Scientist: The target is bacterial aspartate 1-decarboxylase: MLRNFLRSKIHGAVVTEANTAYVGSLAIDEDLMDLAGIQENEVVHIANVSNGERLTTYAIRAPRGSRVICANGAAAHRVSVGDKIIIFVFGWYDEREAAQHHPALVFVDRENKATHRPLREDHAQTAEEIATAEELIFLS

The starting minibinder is: DRARIKRASEIYERIMAMDSGENPERRIELLESLAIIMSNFVESLIDQGKYNPEAVALYDRVHDALVYYQKKAAQ

The predicted pose of the binder on its target:
């Protein structure tokens, strides 16, 4: 049985262009699409943090390294240039795939550049660090 | 929701007050966790048809702090 799971998110993308004259889509810098595993013409979901709007459209490629996030057509009515958005994709997984699945989380800066930190084992260094980590667990 | 925003804000302030000179990667990890929590919270509010400016502002502060320290650590 296939189940629908979150596949990836791009957090904090800033809308750089909005164009009502084109076919509805979201153009995304190809570097970001590669990091999030988004293919051209895949369905993407958008949560607009700046205005509370939610929408669904298709991803299309913007030039690599351009840092473009451009809403086209109907999508352009739900965003303004400068708005901060979250871009989601979902995938269909069987139980074996889902058991091993970890969504890809891509964080970007205000210029739509991806940021990255290495994975490492973590040791709290102070009592404050330990208490903060415990509080995050309960908050979640 | 107001209580959850207040608690998240207190946690954010404690993370920002941490001594970064000895373990800067730990602050980044805590900010990442909080950023994910705030993202999920804001998304949930949007899905309920709610818009909470305080939650959005905290999400923005946490996100910007995370990105700042990730970039600083890469230098």
């Amino acid at each position: 049985m296939l189940r629908n799971f979150l596949r990836s998110k791009i957090h904090g993308a800033v809308v750089t262009e909005a164009n009502t004259a084109y076919v509805g889509s979201l153009a995304i810098d190809e570097d970001l699409m590669d990091l999030a595993g988004i293919q051209e013409n895949e369905v993407v979901h958008i949560a607009n943090v700046s205005n509370g709007e939610r929408l669904t459209t298709y991803a299309i490629r913007a030039p690599r390294g351009s840092r473009v996030i451009c809403a086209n057509g109907a999508a352009a009515h739900r965003v303004s240039v400068g708005d901060k958005i979250i871009i989601f994709v979902f995938g269909w997984y069987d139980e074996r795939e889902a058991a091993q699945h970890h969504p890809a989380l891509v964080f970007v800066d205000r210029e739509n550049k991806a940021t990255h930190r290495p994975l490492r084992e973590d040791h709290a260094q102070t009592a404050e660090e330990i208490a903060t980590a415990e509080e995050l667990i309960f908050l979640s | 929701d107001r209580a959850r925003i207040k608690r998240a804000s207190e946690i954010y302030e404690r993370i920002m007050a941490m001594d970064s000179g000895e373990n800067p990667e730990r602050r980044i990890e805590l900010l990442e966790s909080l950023a994910i929590i705030m993202s999920n919270f804001v998304e949930s509010l949007i899905d309920q048809g709610k818009y909470n400016p305080e939650a959005v502002a905290l999400y923005d502060r946490v996100h910007d702090a995370l990105v700042y320290y990730q970039k600083k650590a890469a230098q």

Colleague: All structures and outcomes here are computed, not measured, and real binding may differ.

Scientist: The first mutant is Gln70Arg + Ala73Leu, in the binder's third helix. Gln70 hydrogen-bonds to target Thr115, while Ala73 has no steady contact. How would you characterise the predicted outcome?

Colleague: Improved binding, so this becomes the incumbent. Arg70 keeps the hydrogen bond and also lies against target Arg117, and Leu73 reaches target Pro118. The longer side chains probably cover more of that loop, though this mutant cannot divide the credit.

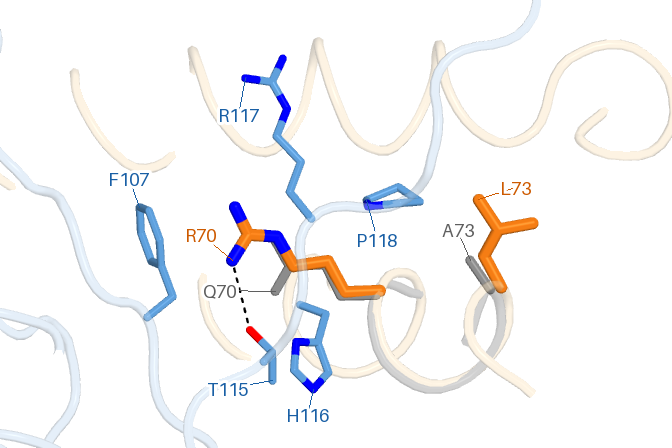
Gln70Arg + Ala73Leu near target Thr115, Arg117 and Pro118, with old side chains gray, new ones orange and target residues blue. In every panel, a dashed line is a polar contact in that particular model; the description keeps to bonds found in a majority of the models.

Scientist: In which direction does Arg26Asn + Leu66Glu push predicted binding? Arg26, in helix two, contacts target Gln125 and Glu129, and Leu66, in helix three, rests on target Phe107.

Colleague: Sharply downward, with no reliable placement of the binder. Losing a positive charge near Glu129 could be responsible, as could putting a carboxylate against an aromatic ring.

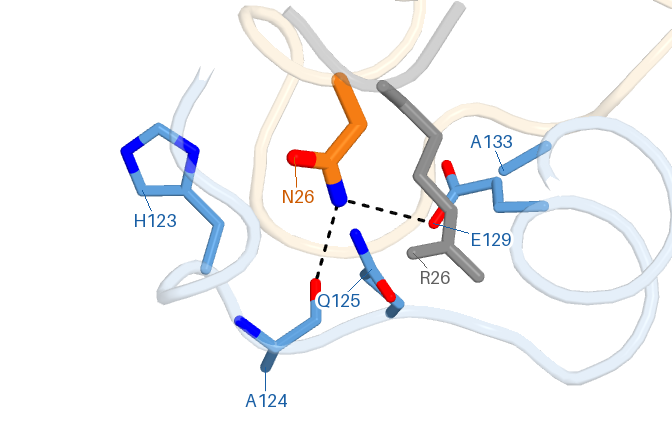
Arg26Asn near target Gln125 and Glu129.

Scientist: Leu34, in helix two, sits against target Leu136. Is modelled binding lower or higher after Leu34Ala?

Colleague: Lower. Alanine only grazes Leu136, so this hydrophobic patch on the target's helix seems to need a larger partner.

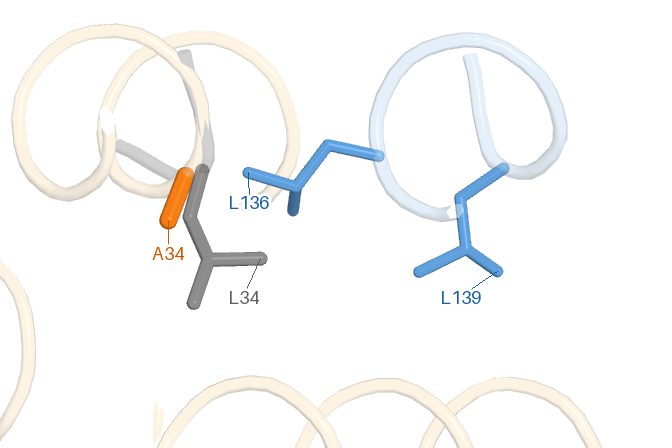
Leu34Ala beside target Leu136 and Leu139.

Scientist: Ile36, in the same helix, lies on target Leu105. Would Ile36Asn be preferred over the incumbent?

Colleague: Yes, it is predicted to bind better and takes over. Asn36 still touches Leu105. Binder Ser39 switches its hydrogen bond from target His11 to Lys9, and binder Tyr59 bonds to His11, which loses its packing with binder His63. Binder Tyr51 adds a bond to the target's Val49 backbone. The benefit may come indirectly, through this rearrangement.

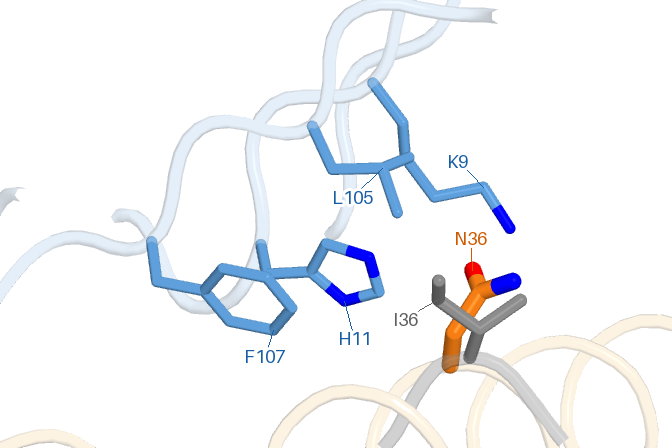
Ile36Asn among target Lys9, His11, Leu105 and Phe107.

Scientist: What is the predicted outcome of Asn23Leu + Tyr59Gln? Asn23, in a loop, touches target His123. Tyr59 has that bond to target His11 and leans on Val49 and Ile86.

Colleague: Severely impaired binding, without a dependable pose. Glutamine lacks the ring that fits against those hydrophobic residues, which is a plausible cause, but the loop mutation may contribute.

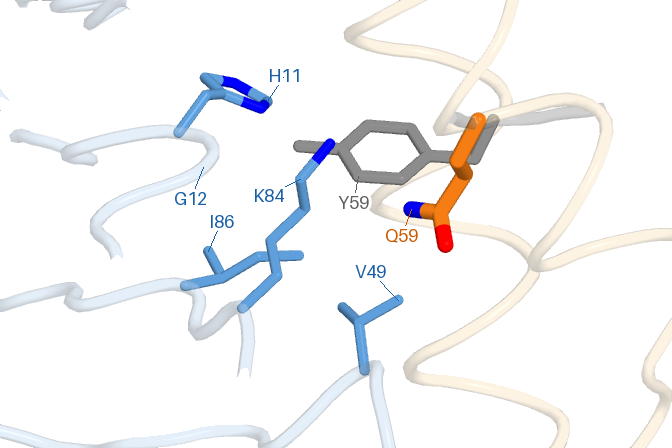
Tyr59Gln overlaid on the incumbent's pose, near target His11, Val49 and Ile86.

Scientist: In helix three, Val56 touches target Val49, and Val67 touches target Asp109 and Thr115. Which way does Val56Ile + Val67Asp move the prediction?

Colleague: Far downward, and the binder's position becomes uncertain. Asp67 would face the like charge of Asp109, and Ile56 might crowd Val49. Either could do the damage.

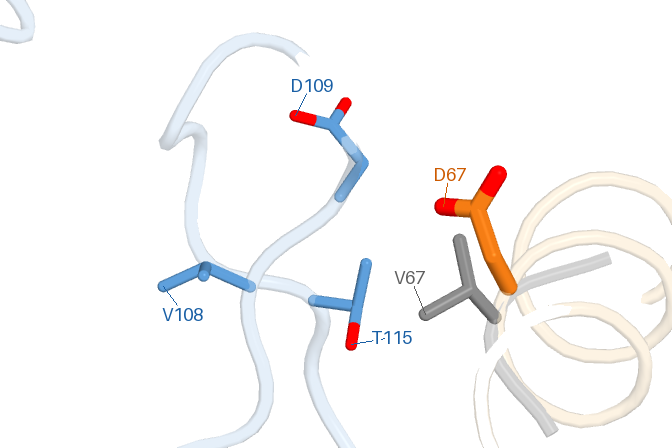
Val67Asp overlaid on the incumbent's pose, near target Asp109 and Thr115.

Scientist: Arg70 now hydrogen-bonds to target Thr115 through side chain and backbone, and contacts Phe107, His116 and the like-charged Arg117. Is expected binding lower or higher after Arg70Gln?

Colleague: Lower. Glutamine keeps only Thr115, without the backbone bond, although binder Asn36 gains a bond to target Lys9. Since Leu73 stays, this isolates arginine's contribution: its reach apparently outweighs any repulsion.

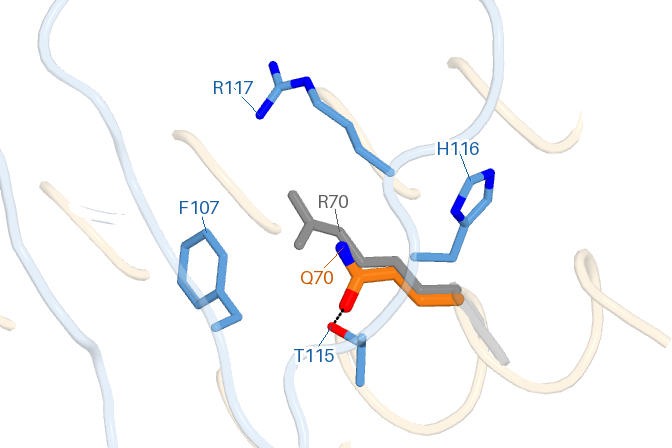
Arg70Gln beside target Phe107, Thr115, His116 and Arg117.

Scientist: Would Met18Asn + Glu25Gln be preferred? Met18, in a loop, covers target Glu128, Glu129 and Thr132. Glu25, in helix two, just brushes target Arg120, Glu121 and His123.

Colleague: No, the incumbent is predicted to bind better. Gln25 settles against target Pro118, but Asn18 hardly reaches the glutamates. The loss of methionine's long, flexible chain may matter, though the mutations are not separated.

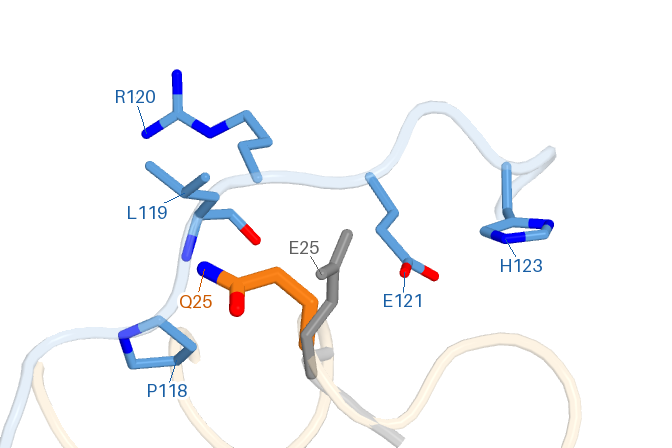
Glu25Gln near target Pro118, Arg120, Glu121 and His123.

Scientist: Characterise the prediction for Tyr51Phe + Arg70Gln. The binder's loop residue Tyr51 hydrogen-bonds to the target backbone at Val49 and Ser50, and Arg70 spans target Thr115 to Arg117.

Colleague: Impaired binding. Phe51 still rests on target Ser50, Asn51 and Gly52, but has no hydroxyl for those bonds. Gln70 again holds only Thr115, and because that mutation is unfavorable alone, the hydroxyl's worth remains unclear.

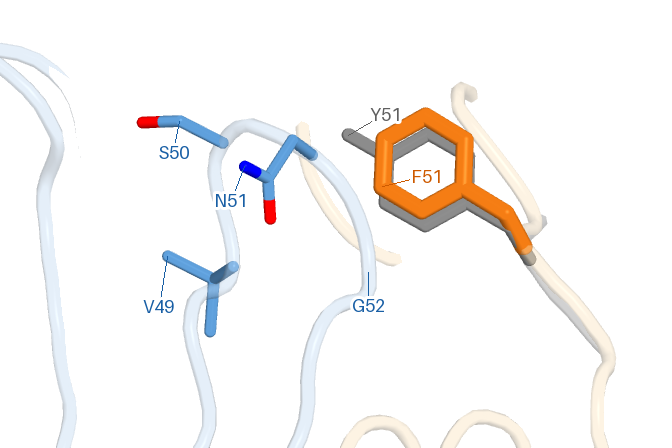
Tyr51Phe beside target Val49, Ser50, Asn51 and Gly52.

Scientist: His63, in helix three, fits against target Gly12 and Phe107 and hydrogen-bonds to Lys84 and the Val108 backbone. Where does His63Lys push modelled binding?

Colleague: Steeply downward, leaving no trustworthy pose. Histidine's flat ring can both donate and accept hydrogen bonds. Lysine probably cannot reproduce that fit, and it brings positive charge near Lys84.

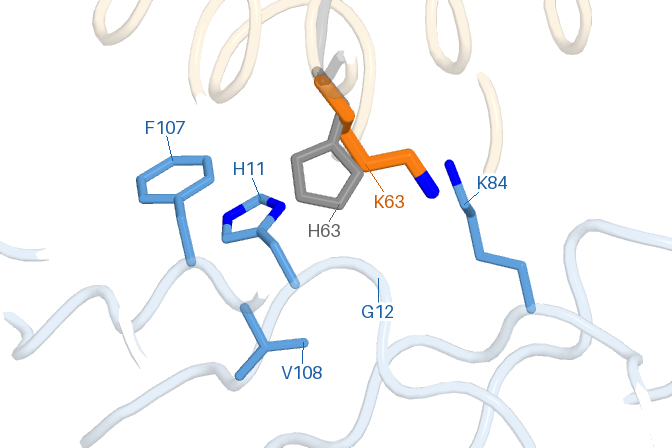
His63Lys overlaid on the incumbent's pose, among target Gly12, Lys84, Phe107 and Val108.

Scientist: Is predicted binding lower or higher after Ile37Leu + Arg70Gln? Ile37, in helix two, meets target Leu136, Leu139 and Ser140, and Arg70 lies along the target's Thr115 loop.

Colleague: Lower. Leu37 loses Leu139, which binder Ile11 picks up, and Gln70 retreats to Thr115. Binder Asn36 gains hydrogen bonds while some packing elsewhere slips. Arg70Gln could explain the decline, so leucine's effect is unresolved.

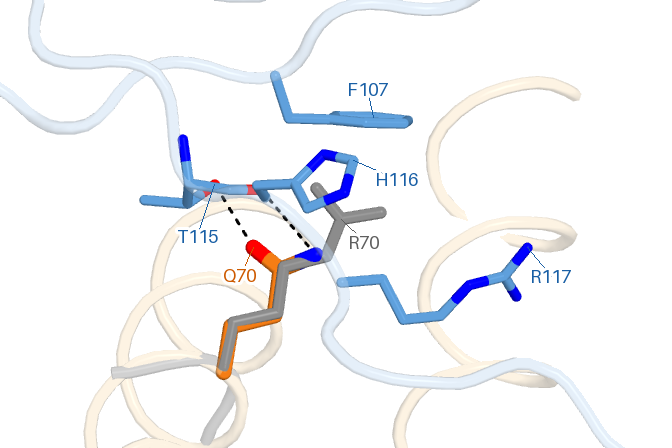
Arg70Gln near target Phe107, Thr115, His116 and Arg117.

Scientist: Would Arg26Glu + Glu32Asp be preferred? Arg26 touches target Gln125 and Glu129. Glu32, also in helix two, touches target Phe107 and forms a salt bridge with Arg117.

Colleague: No, the incumbent is expected to bind far better, and the mutant finds no convincing pose. Glu26 would put negative charge near Glu129, while the shorter Asp32 may fall short of Arg117. Both Arg26 replacements fare badly, but neither comes alone.

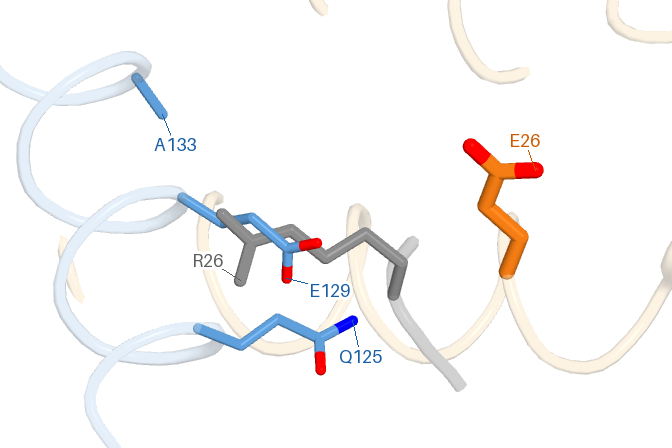
Arg26Glu near target Gln125, Glu129 and Ala133.

Scientist: In helix two, Ile28 rests on target Pro118 and Ala35 on target Phe107. What outcome is computed for Ile28Leu + Ala35Ser?

Colleague: Impaired binding, despite new contacts from binder Glu29 to target Arg120 and binder His63 to target His11. Leu28 keeps Pro118, whereas Ser35 only skims Phe107 and His11. A hydroxyl may suit that aromatic surface less than a plain methyl, though Leu28 could share the blame.

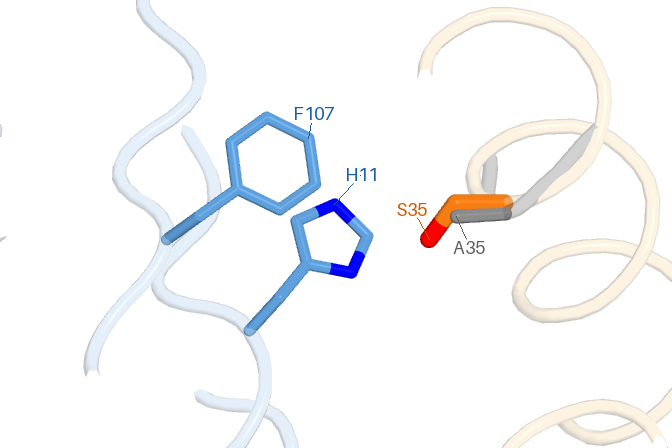
Ala35Ser beside target His11 and Phe107.

Scientist: In which direction does Val56Ala + Asp60Glu push predicted binding? Val56 touches target Val49, and Asp60, a helical turn along, pairs with target Lys84.

Colleague: Upward, making it the incumbent. Ala56 nearly lets go of Val49, but Glu60 packs against Val49 and Lys84 while keeping the salt bridge. Perhaps the smaller residue makes room for the longer one. Binder Glu29 and His63 also gain target Arg120 and His11, respectively, while binder Tyr51 loses its packing on target Ser50.

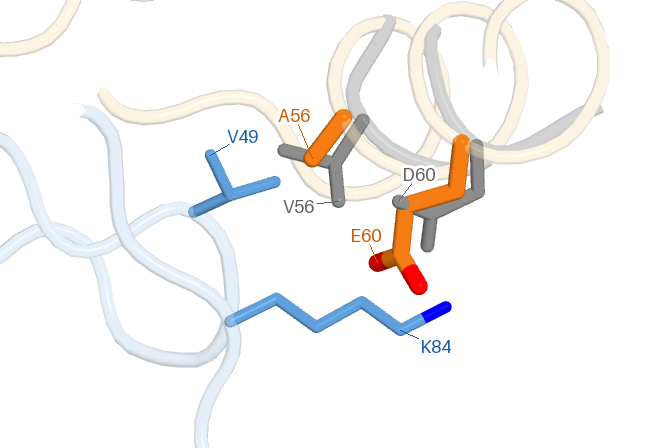
Val56Ala + Asp60Glu beside target Val49 and Lys84.

Scientist: Arg14, in helix one, touches target Glu128 and forms a salt bridge with Glu135. Asp64, in helix three, pairs with target Lys84 and Arg110. Is modelled binding lower or higher after Arg14Thr + Asp64Asn?

Colleague: Much lower. Thr14 keeps only Glu128, and Asn64 scarcely meets its former partners. Removing complementary charges at both sites is the likely cause, with the shares unknown.

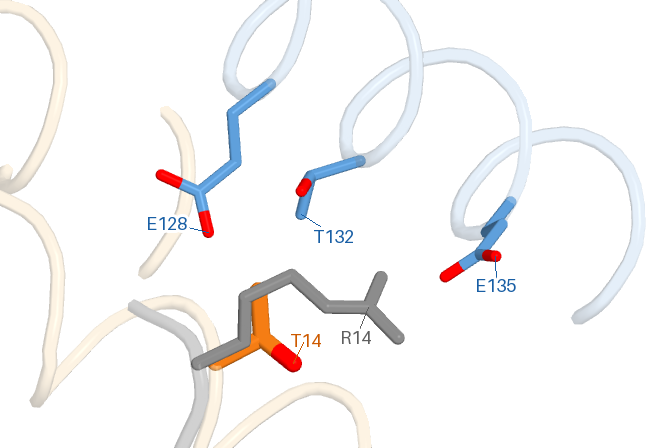
Arg14Thr near target Glu128, Thr132 and Glu135.

Scientist: Leu30, in helix two, lies on target Thr132, Ala133 and Leu136. Would Leu30Phe be preferred?

Colleague: No, predicted binding is about the same, so the incumbent stays. The ring adds target Glu129, but binder Arg26 loses its bond to target Gln125 and binder Arg14 its contact with target Glu128. These changes may cancel.

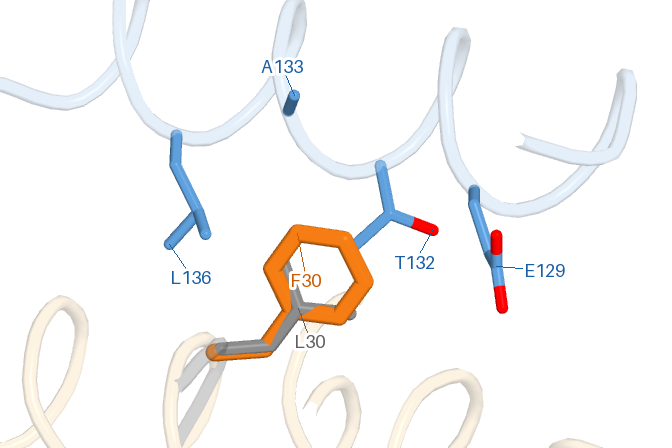
Leu30Phe against target Glu129, Thr132, Ala133 and Leu136.

Scientist: Which design is best overall?

Colleague: The one carrying Ile36Asn + Val56Ala + Asp60Glu + Gln70Arg + Ala73Leu, predicted to bind far better than the start, with a confidently modelled interface: DRARIKRASEIYERIMAMDSGENPERRIELLESLANIMSNFVESLIDQGKYNPEAAALYERVHDALVYYRKKLAQ

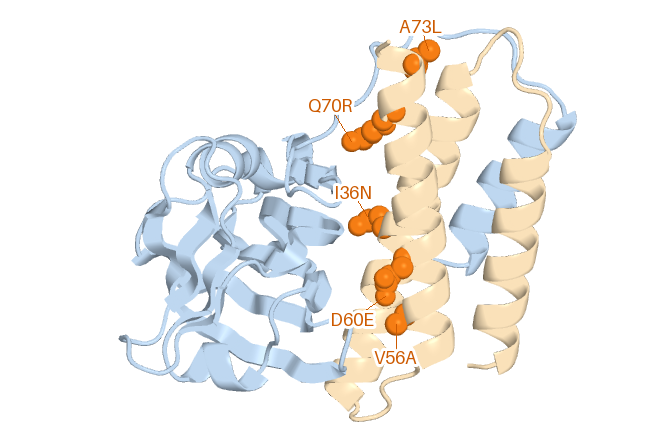
The final complex, target pale blue and binder pale orange, with side chains that differ from the start as orange spheres.

Scientist: What does this target want from a binder?

Colleague: The predictions favor histidine at binder position 63 beside target Phe107, arginine at 70 along the Thr115 loop, and a sizeable hydrophobic residue at 34 against Leu136. They also favor asparagine over isoleucine at 36, and accept leucine or phenylalanine at 30. Each of those rests on a single mutation.

More tentatively, paired mutations favor binder Arg14 and Arg26 facing the target's acidic helix, and Glu32, Glu60 and Asp64 facing its basic residues, with a small residue at 56. They support keeping binder Tyr59 on target Val49 and Ile86, and nonpolar side chains at 18, 35, 66, 67 and 73. The changes to avoid appear to be neutralising salt bridges, shortening side chains that only just reach, and placing acids against target Phe107, Asp109 or Glu129.